# Mutations in a minibinder against a DUF305 domain-containing protein

The binder covered two helical stretches and the short loop between them on a DUF305 domain-containing protein from Oricola cellulosilytica. This surface mixed nonpolar side chains with several glutamates and exposed backbone groups. The binder, 70 residues long, faced it with its second and third helices.

Target sequence: MMSGMASMMTGGGNMDMMGGNAGGMEAMAGSMPRPKGDQGPSSMAFSAANADMHRAMDFVYSGDADVDFARAMIAHHEGAIAMAKIALEHGADPEILELAANVVSAQGQEVEFMKAWLAKNGQ

Starting binder: SEIERLMKKAEELVEKLKGYPRFELMLKAITRKVKRMIANGKSDEEIIAFLRKQVAHLEKKYEEVKAAAQ

The two are predicted to dock like this:
Amino acid sequence: MMSGMASMMTGGGNMDMMGGNAGGMEAMAGSMPRPKGDQGPSSMAFSAANADMHRAMDFVYSGDADVDFARAMIAHHEGAIAMAKIALEHGADPEILELAANVVSAQGQEVEFMKAWLAKNGQ
Amino acid sequence: SEIERLMKKAEELVEKLKGYPRFELMLKAITRKVKRMIANGKSDEEIIAFLRKQVAHLEKKYEEVKAAAQ
């Protein structure tokens, strides 16, 4: 629900750890986890995207399965889109680049559908 | 240059794949990566190898889309 809208980023010092990448990584700034293994730029970005997605998916279910599905899948898809953008930035293999590009466009449309459905249904 | 030729070919293939948004996004990513490779001093051979893989993939996808439209 309150997808780590980084609303926790209001105010001072903690925001420094969260900021730094305006290009679609903003939602990943809730914390800066250290990846296992490689710690280069793409690995740092993937680790942050994964942590943000799991945080956003961990909300209190309402018990309405339609609502809960839409809310959870928005969080999931936004995490997948973030990871796909990381692959587009750092990857080189054309099969992976095409897959990532399709994730961005197709799951982006699904996110827009679910957001509209929630709004139409008073959520 | 061969880099210019391959970039033009990629652009032409993506135009033929208009209607599939993923290929426009892919072209944008390819273009950004080539610019970064140039800025980072990568050799022409390395850039050409990268571009040849992308163009070959786009050619394959165009042929698949064209065949499916039969």
């Amino acid at each position: 629900m309150m997808s780590g809208m980084a609303s926790m980023m209001t105010g001072g010092g903690n925001m420094d750890m969260m900021g730094g990448n305006a290009g679609g990584m903003e939602a990943m700034a809730g914390s800066m986890p250290r990846p296992k293994g490689d710690q280069g730029p793409s690995s740092m970005a993937f680790s942050a995207a994964n942590a943000d997605m799991h945080r956003a998916m961990d909300f209190v279910y309402s018990g309405d399965a339609d609502v809960d599905f839409a809310r959870a899948m928005i969080a999931h898809h936004e995490g997948a889109i973030a990871m796909a953008k990381i692959a587009l930035e750092h990857g080189a293999d054309p099969e992976i680049l095409e897959l990532a590009a399709n994730v961005v466009s197709a799951q982006g449309q699904e996110v827009e559908f679910m957001k509209a459905w929630l709004a139409k249904n008073g959520q | 240059s061969e880099i210019e030729r391959l970039m033009k070919k990629a652009e032409e293939l993506v135009e033929k794949l208009k209607g599939y948004p993923r290929f426009e996004l892919m072209l944008k990513a390819i273009t950004r990566k080539v610019k970064r490779m140039i800025a980072n001093g990568k050799s022409d051979e390395e850039i050409i190898a990268f571009l040849r893989k992308q163009v070959a993939h786009l050619e394959k996808k165009y042929e698949e889309v064209k065949a499916a439209a039969q």

Nothing was measured: all structures were predicted, and each effect on binding was judged from the score a model gave the interface. A script chose the mutations, applying each step to the best design so far and comparing the result with it.

## Step 1: Arg52Lys

Arg52, in the binder's third helix, had no lasting contact with the target. Replacing it with lysine left the score essentially level, and the starting design was retained. Lys52 also stayed clear of the target, so exchanging one positive side chain for another probably mattered little here.

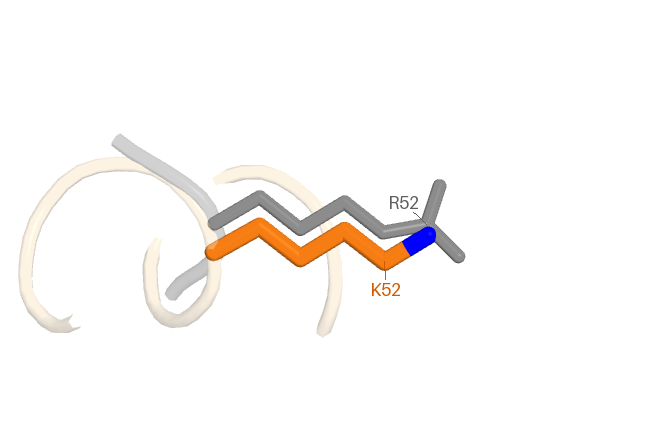
Arg52Lys, with no target residue near enough to draw; close-ups show the old side chain in gray, the new one in orange and target residues in blue. Dashes in these pictures mark polar contacts in a single prediction; the text goes by what most predictions agree on, which may be fewer bonds.

## Step 2: Lys61Asn

Lys61, also in the third helix, lay against the target's Glu98 and formed a salt bridge with it. The asparagine variant was inferior by the score and was dropped. Asn61 made a hydrogen bond to Glu98, but a short, neutral amide apparently could not replace the charge pairing and packing of lysine.

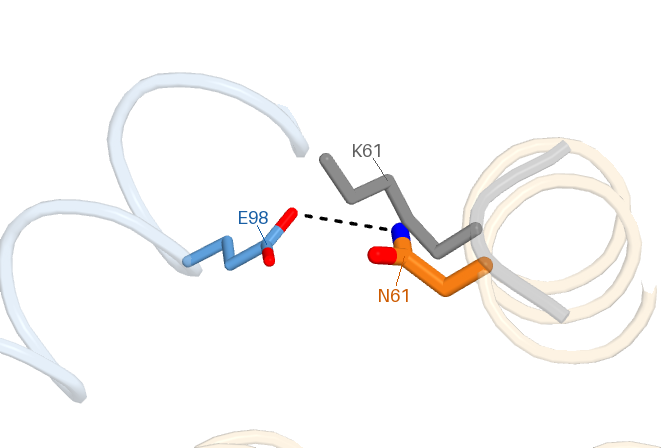
Lys61Asn beside target Glu98.

## Step 3: Pro21Ile

Pro21, early in the binder's second helix, only grazed the target's Ser105. By the score, isoleucine was inferior, and it was not kept. Ile21 rested against Ser105, and the binder's Arg36 gained packing with target Glu89. These added contacts did not explain the decline, although proline's rigidity may have helped shape the start of the helix.

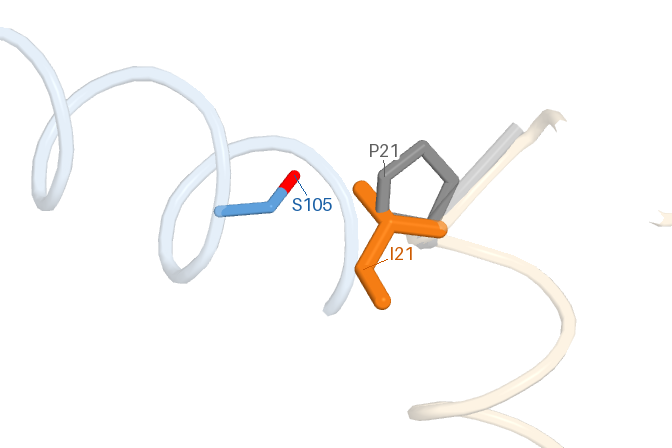
Pro21Ile with target Ser105.

## Step 4: Pro21Leu + Arg22Met + His57Ser

Pro21 brushed the target's Ser105, while Arg22 lay across Glu98, Ala101 and Asn102 and formed a salt bridge with Glu98. His57, in the third helix, contacted target Pro94, Glu95 and Glu98, hydrogen-bonding to the last. The triple mutant was far inferior by the score and was discarded. It could not be placed reliably on the target. Removing two polar partners of Glu98 was a plausible cause, but the three effects could not be separated.

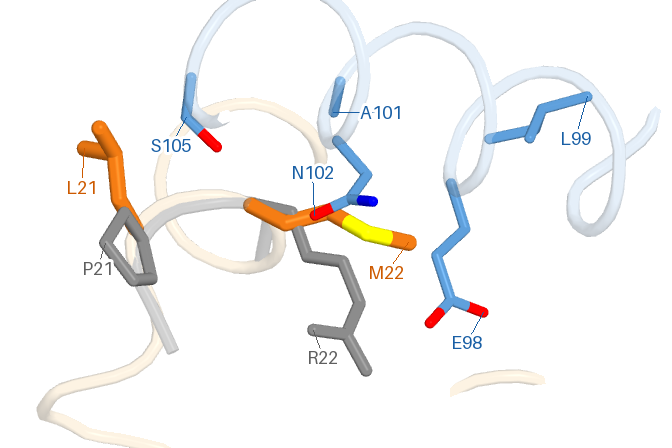
Arg22Met and Pro21Leu, overlaid on the earlier design's pose, with target Glu98, Leu99, Ala101, Asn102 and Ser105.

## Step 5: Phe23Glu

The ring of Phe23, in the binder's second helix, rested against the target's Glu98. Glutamate gave a far inferior score and was rejected. The predicted placement of the binder became uncertain. Loss of the ring may have been responsible, perhaps compounded by a negative charge next to Glu98.

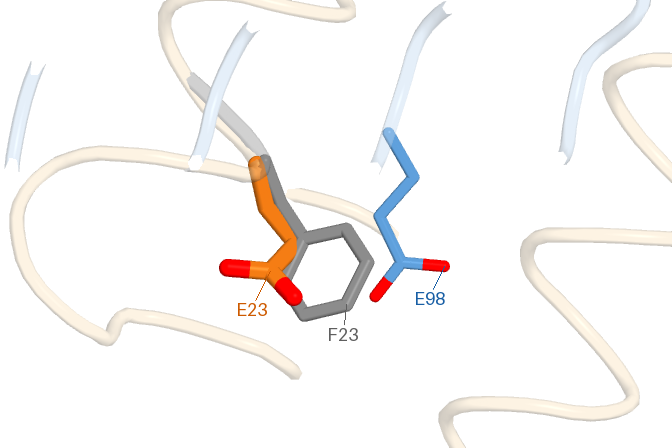
Phe23Glu near target Glu98, shown in the earlier design's pose.

## Step 6: Arg22Lys + Leu25Met + Gln54His

Arg22 paired with the target's Glu98, and Leu25, a turn further along, covered Ala101, Val104 and Ser105. Gln54, in the third helix, touched target Pro94 and hydrogen-bonded to the backbone of Ala92. The combination proved inferior by the score, so the starting design remained in place.

Lys22 kept the salt bridge and added a hydrogen bond to Asn102, while His54 kept glutamine's contacts and reached Leu97. However, Met25 missed Ser105, and the binder's Phe23 and Lys33 lost their contacts with Glu98 and the Gly91 backbone, respectively. The losses may have outweighed the gains, though no single mutation could be blamed.

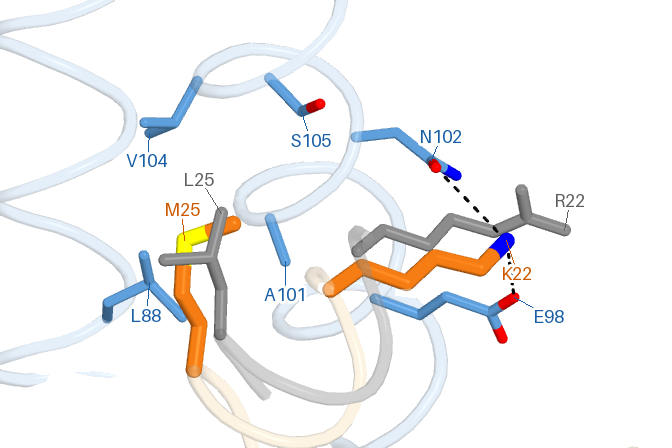
Arg22Lys and Leu25Met among target Leu88, Glu98, Ala101, Asn102, Val104 and Ser105.

## Step 7: Phe23Ala

This mutation cut Phe23, which lay against the target's Glu98, back to a methyl group. The variant was far inferior by the score and was set aside. No dependable binding arrangement emerged. Since alanine added no charge, the absence of the ring appeared sufficient to disrupt the modelled interface.

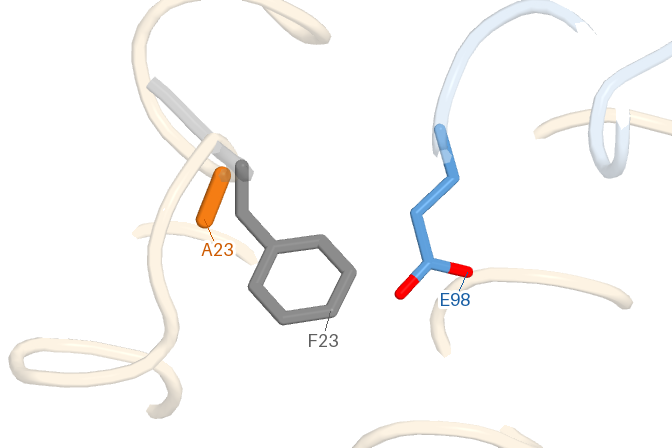
Phe23Ala superimposed on the earlier design's pose, with target Glu98.

## Step 8: Phe23Asn

Here a small polar amide replaced the Phe23 ring beside the target's Glu98. The score marked this design as far inferior, and phenylalanine stayed. The binder's position was again unresolved. Asparagine can donate hydrogen bonds to a carboxylate, but that capacity seemed no substitute for a broad nonpolar face.

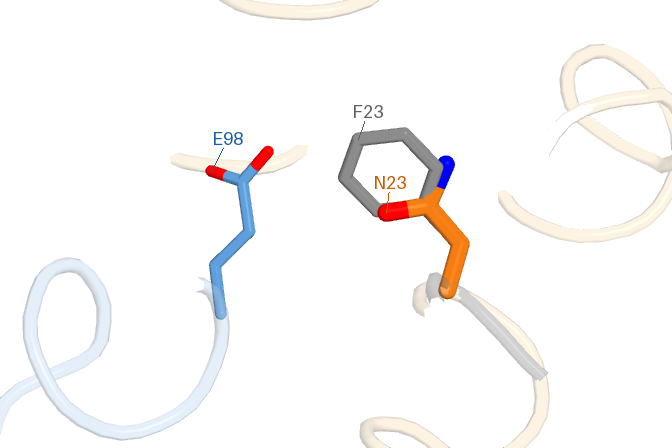
Phe23Asn and target Glu98, with the variant placed in the earlier design's pose.

## Step 9: Arg36Lys + Arg52Lys + Gln54Ile

Arg36, in the binder's second helix, made both a salt bridge and a backbone hydrogen bond with the target's Glu89. Arg52 had no stable partner, and Gln54 touched target Pro94 while bonding to the Ala92 backbone. Together, the mutations were superior by the score, and this became the best design so far.

Lys36 preserved the salt bridge, Ile54 lay against Pro94, and Lys52 remained off the interface. Both backbone hydrogen bonds disappeared. Elsewhere, the binder's Phe50 reached target Leu97, while Leu25 lost Ala101. Better nonpolar packing around Pro94 and Leu97 could have accounted for the gain. Arg52Lys had been neutral alone, but the contributions of the other two mutations were not isolated.

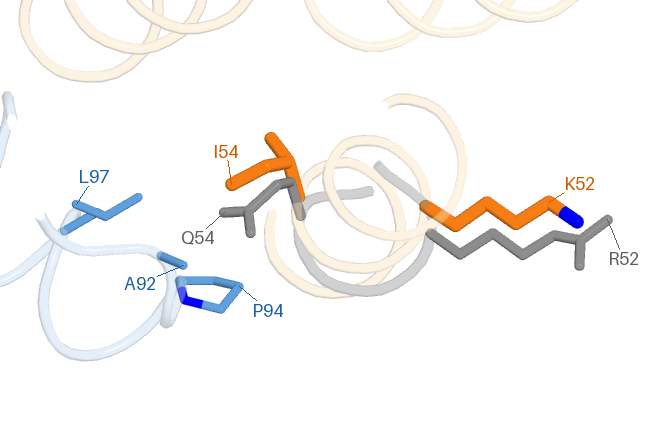
Gln54Ile and Arg52Lys, with target Ala92, Pro94 and Leu97.

## Step 10: Phe23Trp

Tryptophan put a larger aromatic group where Phe23 met the target's Glu98. The result was far inferior by the score and was not carried forward. Trp23 still contacted Glu98, and the binder's Pro21 settled against Ser105, but Arg22 lost its packing with Glu98. The bulkier ring may have disturbed its neighbor, although these modest shifts hardly explained so large a decline.

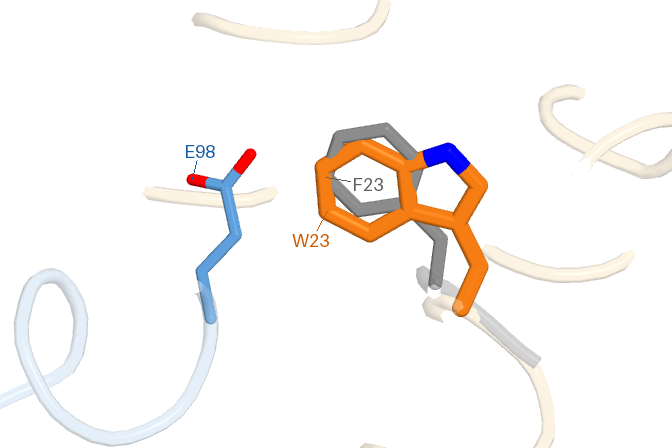
Phe23Trp next to target Glu98.

## Step 11: Lys33Arg

Lys33, in the second helix, hydrogen-bonded to the backbone of Gly91 in the target's loop. Arginine was about equivalent by the score, so lysine was retained. Arg33 bonded to the backbones of both Leu88 and Gly91 and lay along Glu89 and His90, while the binder's Phe50 lost Ala92. Either long, basic side chain seemed adequate, and the extra contacts brought no net benefit.

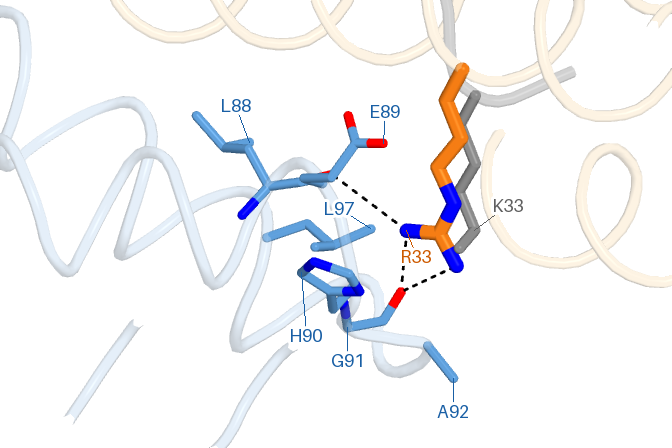
Lys33Arg with target Leu88, Glu89, His90, Gly91, Ala92 and Leu97.

## Step 12: His57Lys

The binder's His57 sat against target Pro94, Glu95 and Glu98 and hydrogen-bonded to Glu98. With lysine, the design was far inferior by the score and was abandoned. The prediction offered no trustworthy placement. Although a positive charge might suit two glutamates, the site probably depended on histidine's compact ring, which could pack and hydrogen-bond at once.

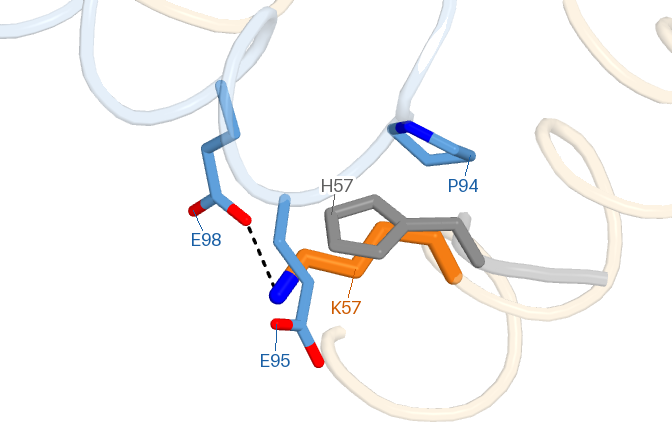
His57Lys near target Pro94, Glu95 and Glu98, drawn in the earlier design's pose.

## Step 13: Arg22Thr

The binder's Arg22 spanned target Glu98, Ala101 and Asn102, forming a salt bridge with the glutamate. Threonine was inferior by the score, and arginine remained. Thr22 still touched Ala101 and Asn102 and gained a hydrogen bond to the latter, but lost Glu98 entirely. Both length and positive charge were likely useful here.

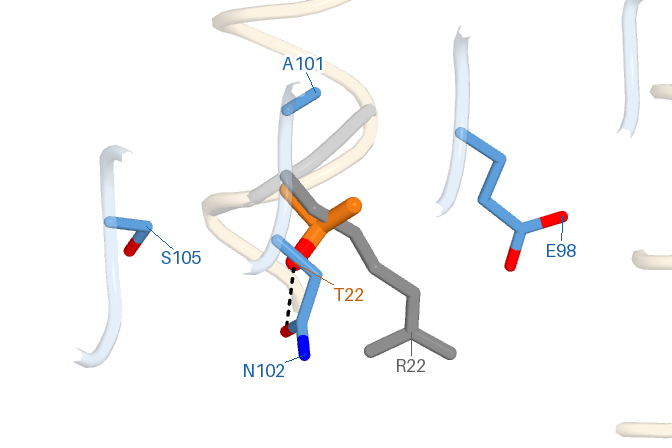
Arg22Thr alongside target Glu98, Ala101, Asn102 and Ser105.

## Step 14: Lys33His

This step placed histidine where Lys33 bonded to the target's Gly91 backbone. The score showed the variant to be inferior, and it was dropped. His33 only skimmed Glu89, Gly91 and Ala92, without the hydrogen bond. It was presumably too short to reach the backbone as lysine and arginine had.

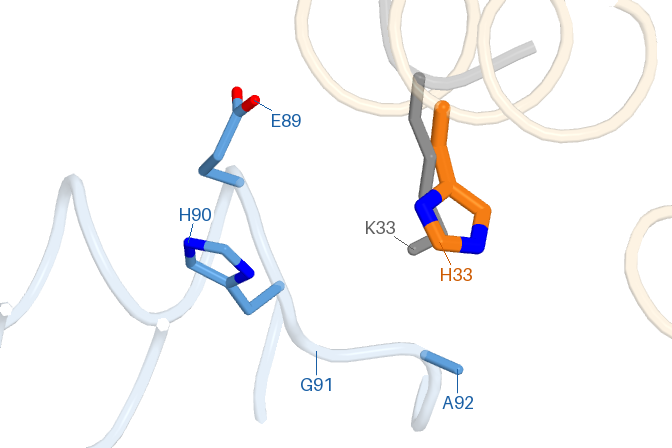
Lys33His facing target Glu89, His90, Gly91 and Ala92.

## Step 15: Phe50Trp

Phe50, in the binder's third helix, rested on the target's Ala92 and Leu97. Tryptophan was superior by the score and joined the best design so far. Trp50 kept the Ala92 contact and added a hydrogen bond to that residue's backbone. The Leu97 contact was lost, as was one between binder Lys53 and target Pro94. The indole NH, which phenylalanine lacks, probably suited the exposed loop backbone well enough to outweigh those losses.

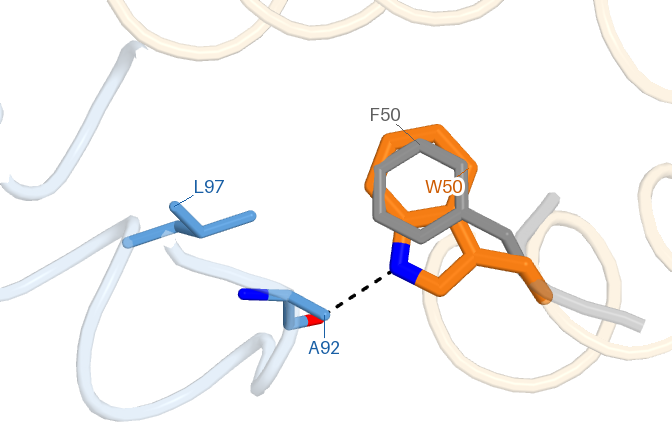
Phe50Trp with target Ala92 and Leu97.

## Step 16: Leu25Ile

At this stage, the binder's Leu25 contacted target Val104 and Ser105. Its isomer, isoleucine, gave a superior score and was carried forward. Ile25 held both contacts and recovered Ala101. Branching closer to the backbone may have fitted this largely nonpolar patch of helix more snugly.

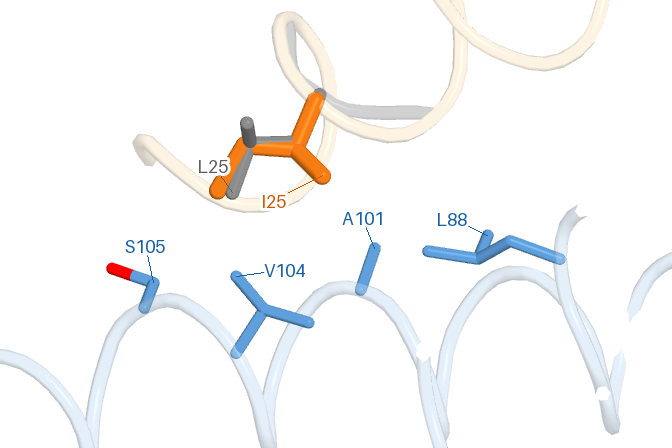
Leu25Ile opposite target Leu88, Ala101, Val104 and Ser105.

## Step 17: Ile54Thr

The binder's Ile54 lay against target Pro94. Substituting threonine made the design inferior by the score, so isoleucine stayed. Thr54 had only marginal contact with Pro94. Elsewhere, binder Lys33 gained contact with Ala92, and Lys53 touched Pro94 and formed a salt bridge with Asp93. These additions apparently did not compensate for a smaller, more polar side chain over the proline ring.

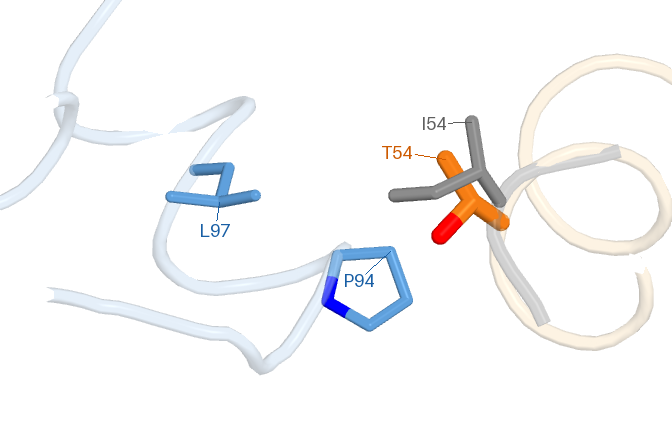
Ile54Thr with target Pro94 and Leu97.

## Step 18: Phe23Ile

Isoleucine exchanged the flat Phe23 ring at the target's Glu98 for a branched aliphatic group. By the score, the variant was far inferior, and it was discarded. Ile23 still touched Glu98, so the contacts left the decline unexplained. Taken with the other replacements, this suggested a need for phenylalanine's particular size and shape, beyond nonpolar character alone.

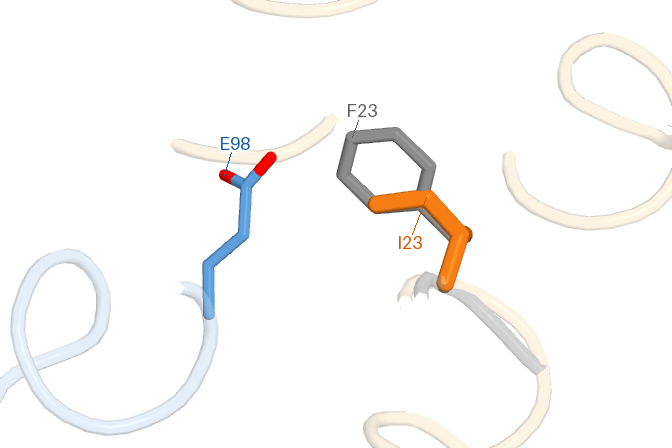
Phe23Ile against target Glu98.

## The final design

The best design overall came from step 16 and carried Leu25Ile + Arg36Lys + Phe50Trp + Arg52Lys + Gln54Ile. It was far superior to the starting design by the score, and its interface was predicted with confidence.

Final binder: SEIERLMKKAEELVEKLKGYPRFEIMLKAITRKVKKMIANGKSDEEIIAWLKKIVAHLEKKYEEVKAAAQ

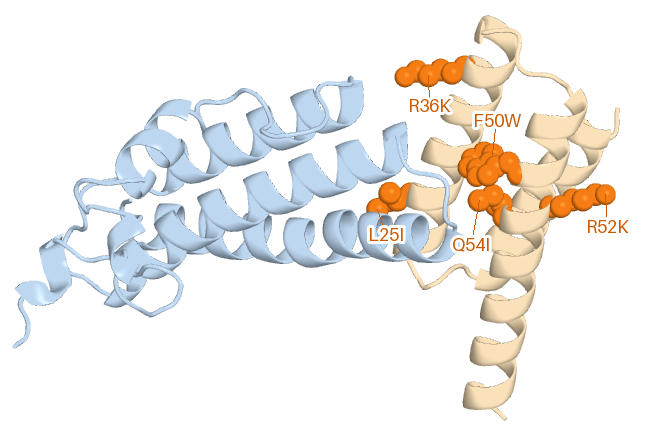
The final complex, with the target in pale blue, the binder in pale orange and side chains that differ from the start as orange spheres.

## What the predictions favored on this target

The target's Glu98 was the center of the modelled interface. The predictions favored surrounding it with the binder's Arg22 and Lys61 for salt bridges, His57 for packing and a hydrogen bond, and Phe23 for a flat nonpolar face. Phe23 and His57 were the least tolerant: every replacement tried alone was far inferior.

Along the same target helix, the preferred binder residues were nonpolar, with Ile25 over Ala101, Val104 and Ser105, and Ile54 over Pro94. At the target's loop, the predictions favored hydrogen-bond donors that reached the backbone: Trp50 for Ala92, and lysine or arginine at binder position 33 for Gly91. Lys36 paired with target Glu89, while Met26 and Ala29 supplied further packing, though none of these three was tested alone.

The predictions argued against short, neutral residues at binder positions 22 and 61, histidine at 33, threonine at 54 and isoleucine in place of Pro21. Added contacts alone were a poor guide, and the designs with the best predicted binding kept the group around Glu98 intact while refining the fit around it.